User: The target is an RNA polymerase sigma-70 domain-containing protein, possibly just one domain of it, and the binder is a nanobody.

Target sequence: MHYLEDHSSHVENNHMSADLSANRSASLRNALGLLDERSRDILEQRWLSEDKQTLHQLAAKYDVSAERIRQLEKNAMNKLRGAIGS

Starting nanobody: EVQLVESGGGLVQAGGSLRLSCAASGSISSILITGWYRQAPGKQRVVVASILLHVLPYYSNSVKGRFTISRDNAKNTVYLQMNSLKPEDTAVYYCWLYDGDSTDYWGQGTQVTVSS

Predicted complex (target, then binder):
């Protein structure tokens, strides 16, 4: 078991999984806040909004190539993965 | 090649619940985000819920508090628990996966119909 200390009872795996998921979500949200503003905006507009933006729309917004946006997205993703662990 | 297979759709009365499942198979090197879109008749396909990097959920405003997205611990199956269903939730629901590089994968869609 890689969970927090499970002392008090035979708490069901569902509770432990929910607590772990909530903690990891908070960690990822914090890591998003530590990204530079452009990288955070790219991830938020691409994936965390009602109106999903394309690479080309963001490329136009930031006056860079779509490939540059893709690279910024990939780099931000790797930073987030590092911040929450494997 | 990744294949996504949805299940769990069907007909349900308003106020009811359904649980959608999406099993992913094939060669998956990485997953940036996975989740669910839906398309109502005559409308555009729109996001319902997603999970970023296996941990951070997103919900559209229309489903917050009613729907819950989750993953199997084996990480090859994503679920959408849909509670307090409304007729406006009637749509084809599509499982979706983006690997973070350039490739989107879509399931075939599963019909959810909510009768009043």
């Amino acid at each position: 078991m890689h969970y927090l200390e499970d002392h008090s009872s035979h708490v069901e795996n569902n509770h432990m999984s929910a607590d772990l998921s909530a903690n990891r979500s908070a960690s990822l949200r914090n890591a998003l806040g530590l990204l530079d503003e452009r990288s955070r905006d790219i991830l938020e507009q691409r994936w965390l909004s009602e109106d999903k933006q394309t690479l080309h729309q963001l490329a136009a917004k930031y006056d860079v190539s779509a490939e540059r946006i893709r690279q910024l997205e990939k780099n931000a993703m790797n930073k987030l993965r590092g911040a929450i662990g494997s | 090649e990744v294949q996504l297979v949805e299940s769990g759709g069907g007909l349900v009365q308003a106020g009811g619940s359904l649980r959608l499942s999406c099993a992913a198979s094939g060669s998956i090197s990485s997953i940036l985000i996975t989740g669910w879109y839906r398309q109502a008749p005559g409308k555009q396909r729109v996001v319902v819920a997603s999970i970023l990097l296996h941990v951070l959920p997103y919900y559209s405003n229309s489903v917050k508090g009613r729907f819950t997205i989750s993953r199997d611990n084996a990480k090859n199956t994503v679920y959408l628990q849909m509670n307090s269903l409304k007729p406006e939730d009637t749509a084809v629901y599509y499982c979706w996966l983006y690997d973070g590089d350039s490739t989107d994968y879509w399931g075939q869609g599963t019909q959810v119909t909510v009768s009043s």

What is the site like?

Reply: It is mostly helical. Target L28, W47, M77 and L80 offer a hydrophobic surface, accompanied by charged residues such as R46, E73 and R81 and a loop carrying L48, S49, E50 and K52. Numbering runs sequentially along each chain, with no antibody scheme. Every structure and outcome here is computed, and nothing is measured.

User: In the first round, is T34M predicted to make this nanobody a better binder?

Reply: No, predicted binding is about the same. Neither threonine nor methionine at this CDR1 position holds a steady contact with the target. Framework Y37 picks up target K52, to no evident benefit. The starting design remains the reference, the best so far, against which each round is judged.

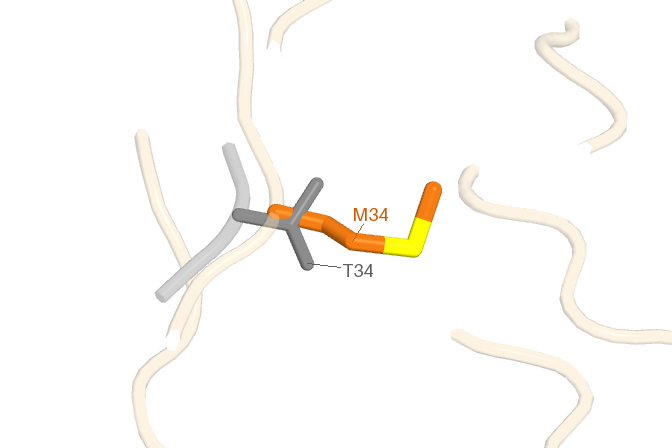
T34M is shown with the old side chain gray and the new one orange; target residues, blue in close-ups, are too distant to appear here. Dashes in these pictures mark polar contacts in a single prediction; the text counts only contacts that most of the models share.

User: Is L52F+Y98E expected to weaken binding?

Reply: Yes, it is. In the reference, CDR2 L52 rests against target L28 and L48, while CDR3 Y98 lies against target W47 and hydrogen-bonds to E73. The variant cannot be placed reliably, so its contacts are unknown. Glutamate may be repelled by target E73, and phenylalanine may fit poorly. Neither is kept.

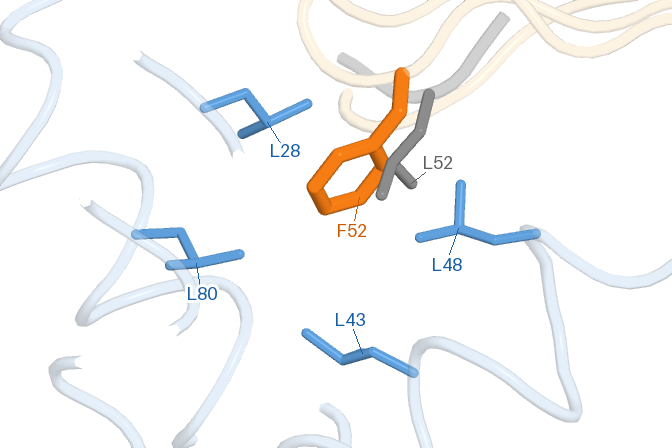
L52F is shown with target L28, L43, L48 and L80.

User: Does the L53P+G100D variant lose predicted affinity?

Reply: Yes, a great deal. CDR2 L53 normally nestles among target L28, L80 and R81, whereas CDR3 G100 only grazes target M77. No dependable pose emerges for the variant. Proline could remove hydrophobic contact and distort the loop, though this round cannot separate the substitutions. The reference stands.

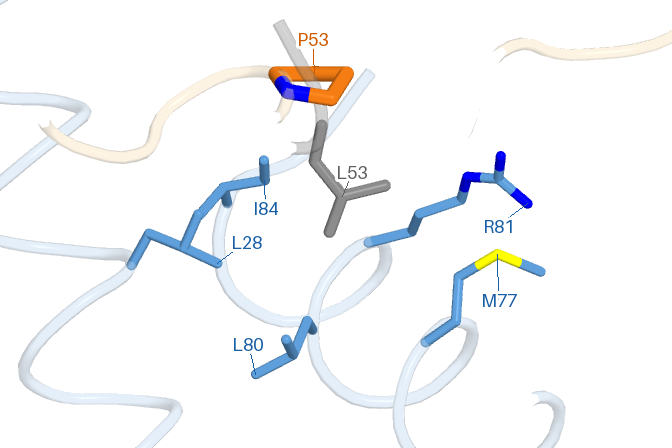
L53P, with the variant laid onto the reference pose, is shown with target L28, M77, L80, R81 and I84.

User: Does H54G+G100D make a better binder in the predictions?

Reply: Yes, a far better one. Where glycine offered almost nothing, D100 forms a salt bridge with target R81. CDR2 position 54 has no steady contact before or after, but binder L52 and L53 now reach target M77, and Y98 hydrogen-bonds to target R46. The charge pairing may help, and glycine at 54 may let CDR2 settle. Since G100D also appears in the previous round, proline looks the likelier problem there. This variant becomes the reference.

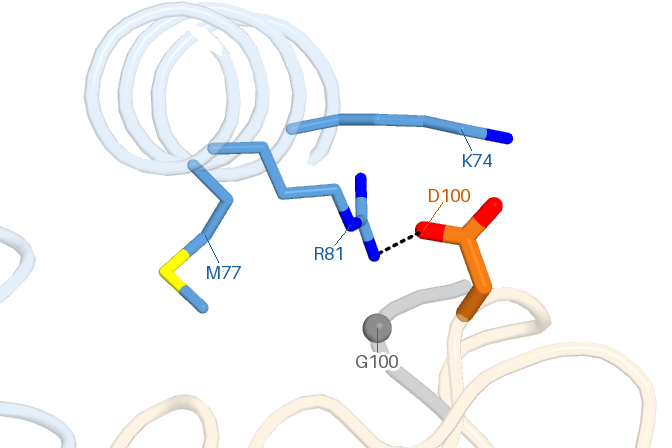
G100D is shown with target K74, M77 and R81.

User: Does L52H+L53M weaken modelled binding?

Reply: Yes, severely. In the reference, L52 meets target L28 and M77, and L53 meets target M77, L80, R81 and I84. The variant has no trustworthy placement. Polar histidine plausibly suits this greasy patch poorly, and flexible methionine may fill it less neatly than leucine. Both leucines stay.

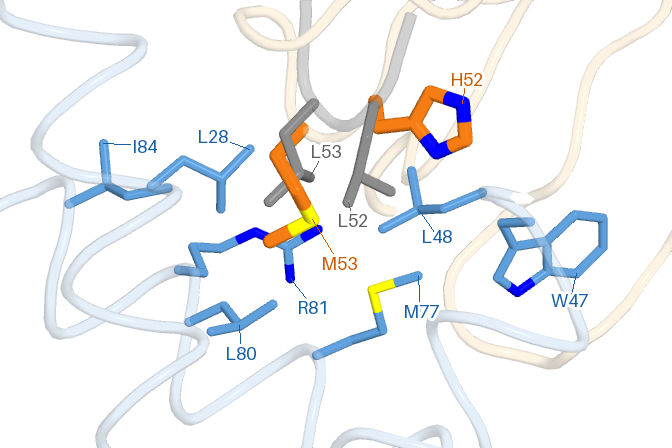
L52H+L53M is shown with target L28, W47, L48, M77, L80, R81 and I84.

User: Does the Y98H+D100T variant lose computed affinity?

Reply: Yes, affinity is predicted to fall. H98 still touches target W47 but lacks tyrosine's hydrogen bond to R46, perhaps because it is shorter. Neutral T100 gives up the salt bridge and merely brushes target K74 and R81. Binder L53 also loses target M77, while Y37 gains target K52. The lost polar pairings are a plausible cause, and the reference is unchanged.

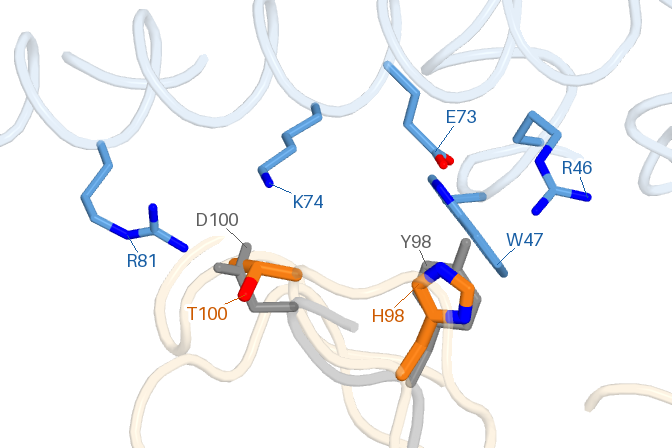
Y98H+D100T is shown with target R46, W47, E73, K74 and R81.

User: Is S30I+T34E expected to make a better binder?

Reply: Yes, it is. In CDR1, S30 hardly reaches target R81, but I30 lies against it, plausibly using the hydrocarbon stretch of the arginine. E34, like threonine, has no steady partner. Binder Y98 adds contact with target E73, although L53 loses target M77 and D100 loses its salt bridge. Isoleucine offers the more visible explanation, but neither substitution is tested alone. Both enter the reference.

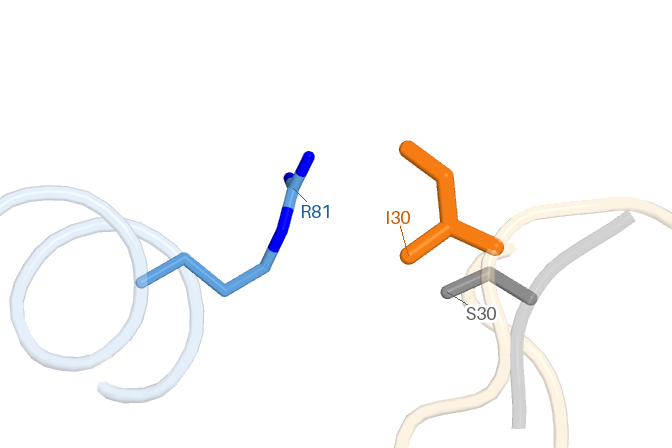
S30I is shown with target R81.

User: Does I33V weaken predicted binding?

Reply: No, it is predicted to strengthen it. Both side chains sit against target W47, while binder L53 trades target I84 for M77. Trimming a carbon from this CDR1 residue may let its neighbours seat better, although the contacts alone do not establish why. V33 is carried forward.

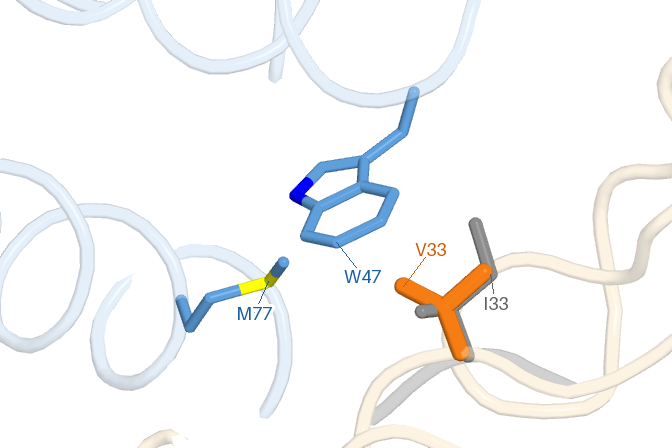
I33V is shown with target W47 and M77.

User: Is the Y58D+D100G variant expected to lose affinity?

Reply: Yes, it is. CDR2 Y58 lies along target L48 and S49 and hydrogen-bonds to E50 and the loop backbone. D58 keeps target L48 and forms a salt bridge with K52, but those hydrogen bonds vanish. G100 bonds through its backbone to target R70, where D100 only skimmed target K74. The pose shifts, and binder D101 pairs with target R70 and K74 as S102 leaves R70. New salt bridges apparently do not make up for the losses, so the reference stays.

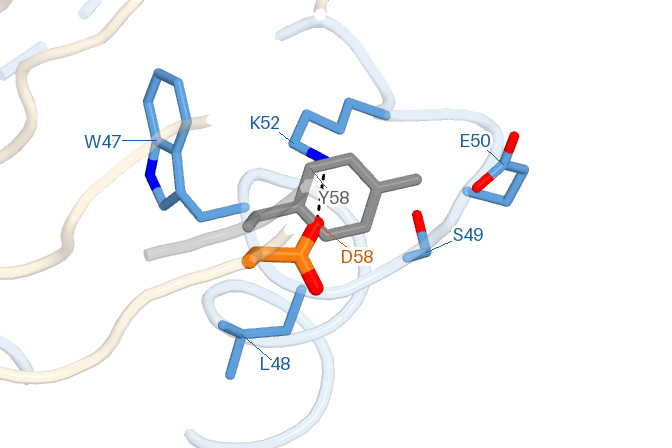
Y58D is shown with target W47, L48, S49, E50 and K52.

User: Does V33L+L56I make a better binder, as modelled?

Reply: No, a far worse one. L33 retains target W47 and adds M77. In CDR2, I56 retains target L28 and R29 but loses L48. Despite some gains elsewhere, L53 parts from target M77, V55 from target R24, and Y58 from its backbone bond with target S49. Extra bulk at 33 or earlier branching at 56 may unsettle CDR2. Neither is adopted.

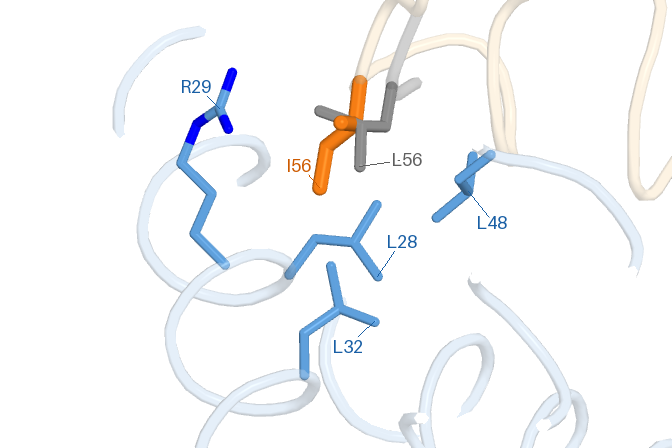
L56I is shown with target L28, R29, L32 and L48.

User: Is L32I+Y98W predicted to weaken binding?

Reply: Yes, greatly. The binder's CDR1 residue 32 touches target M77 either way. W98 stays against target W47 but loses tyrosine's hydrogen bonds to R46 and E73, and binder S102 loses target R70. This suggests that an aromatic ring alone is not enough at 98, though L32I may share the blame. The reference holds.

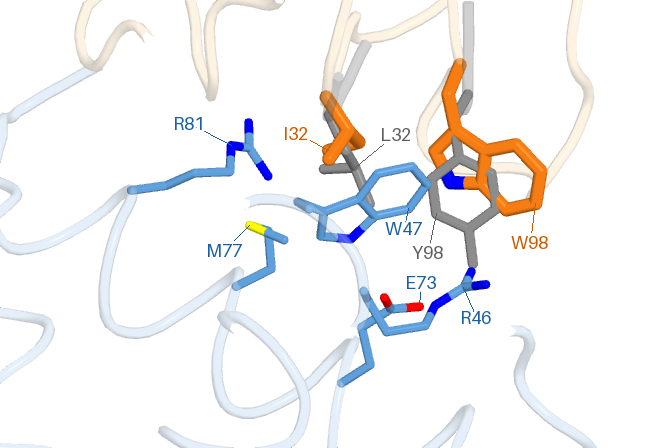
L32I+Y98W is shown with target R46, W47, E73, M77 and R81.

User: Does the L32A+Y58Q variant lose predicted affinity?

Reply: No, predicted affinity is roughly preserved. A32 still reaches target M77, and Q58 keeps target L48 and S49 without tyrosine's hydrogen bonds. Other contacts may compensate: the binder's I31 backbone bonds to target R81, S50 bonds to target K52, and S60 meets target E50. With no clear gain, the reference is retained.

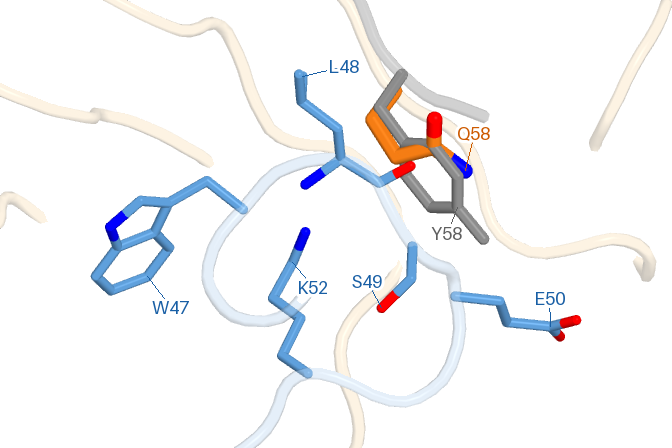
Y58Q is shown with target W47, L48, S49, E50 and K52.

User: Does Y98M alone make a better binder in the predictions?

Reply: No, a worse one. Methionine preserves contact with target W47 but cannot replace the hydrogen bonds to R46 and E73, and a new salt bridge from binder D101 to target K74 does not rescue it. This isolates position 98 and suggests that tyrosine's combination of ring and hydroxyl matters. Y98 stays.

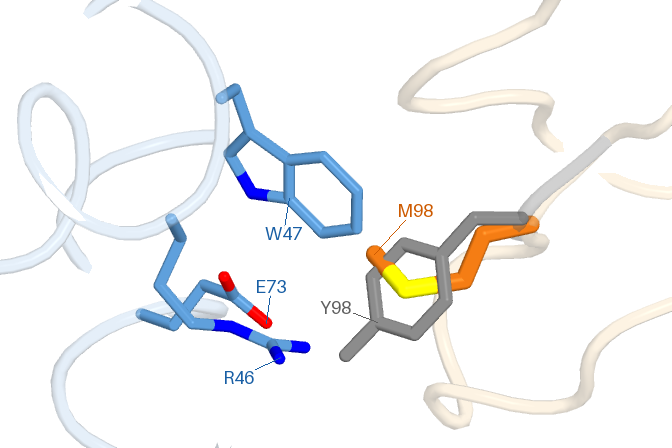
Y98M is shown with target R46, W47 and E73.

User: Does L32P+L52I weaken computed binding?

Reply: Yes, it does. P32 keeps target M77, while I52 keeps target L48 and M77 but exchanges L28 for W47. Binder L53 gains target I84, and D100 regains its salt bridge to target R81, so the contacts do not readily explain the decline. Proline may strain CDR1, or isoleucine may have the wrong shape. Both are set aside.

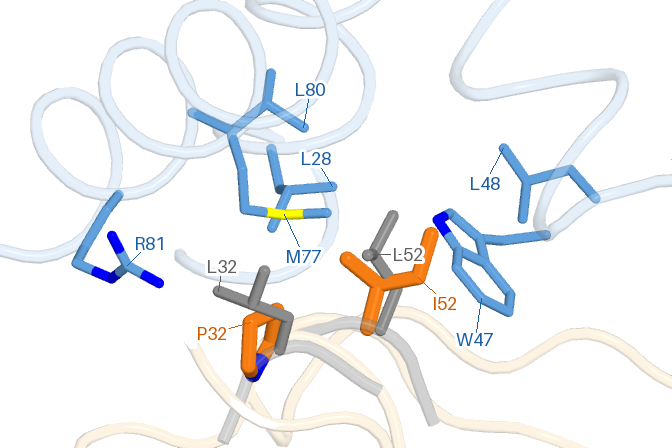
L32P+L52I is shown with target L28, W47, L48, M77, L80 and R81.

User: Is the L52F+L53A variant expected to lose affinity?

Reply: Yes, the predicted loss is large. F52 keeps leucine's partners and adds target L43, W47 and L80. A53, however, retains only target L28, giving up M77, L80 and R81, and binder L56 loses target L48. A bigger residue at 52 apparently cannot cover for a smaller one at 53, and may itself crowd the patch. The reference is unchanged.

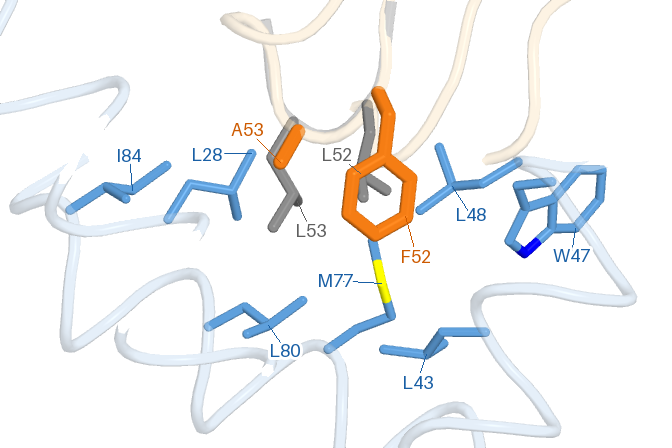
L52F+L53A is shown with target L28, L43, W47, L48, M77, L80 and I84.

User: Is Y58S+Y98V predicted to make a better binder?

Reply: No, a much worse one. S58 touches target L48 and bonds to its backbone, but abandons S49 and E50. V98 keeps target W47 and loses R46 and E73. Binder V47 and S60 gain target E50, while S102 loses target R70. These short side chains probably cannot span the distances the tyrosines do. Neither is kept.

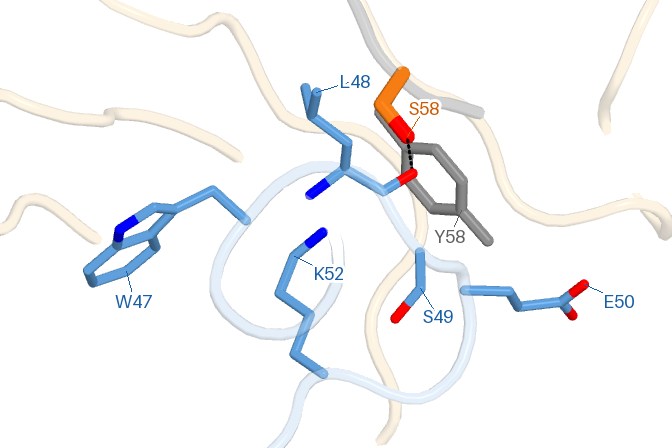
Y58S is shown with target W47, L48, S49, E50 and K52.

User: Which design comes out best overall?

Reply: The one carrying S30I+I33V+T34E+H54G+G100D. It is predicted to bind far better than the start, with a confidently modelled interface.

Final sequence: EVQLVESGGGLVQAGGSLRLSCAASGSISIILVEGWYRQAPGKQRVVVASILLGVLPYYSNSVKGRFTISRDNAKNTVYLQMNSLKPEDTAVYYCWLYDDDSTDYWGQGTQVTVSS

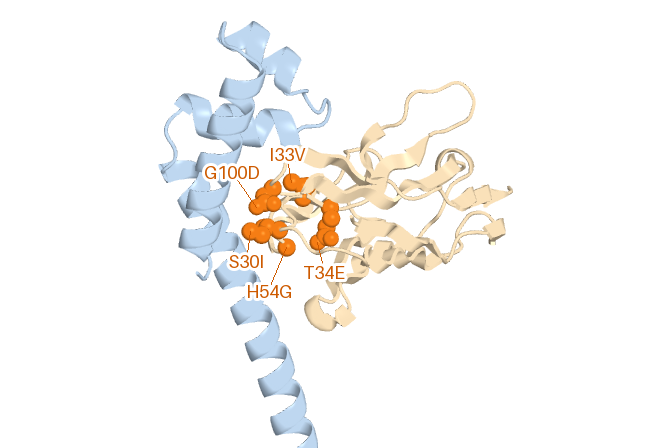
The final complex is shown with the target pale blue, the binder pale orange and the side chains that differ from the start as orange spheres.

User: What does this target want from a binder?

Reply: The predictions favor an aliphatic CDR2 surface, with L52, L53, V55 and L56 covering the patch around target L28, L48, M77 and L80. Beside target W47, which binder W96 also contacts, they favor compact valine at 33 and tyrosine at 98, which can also hydrogen-bond to target R46 and E73.

Binder Y58 suits the target loop, although glutamine there is tolerated together with alanine at 32. Isoleucine at 30, against target R81, is favored along with E34, as is glycine at 54 along with D100, but only as pairs.

The predictions discourage replacing Y98, and disfavor the combinations that alter L52 or L53, put proline at 32, pair leucine at 33 with isoleucine at 56, or shorten 58 to aspartate or serine. Extra contacts and salt bridges are no guarantee of improvement: well-fitted hydrophobic side chains and well-placed hydrogen bonds appear to matter more.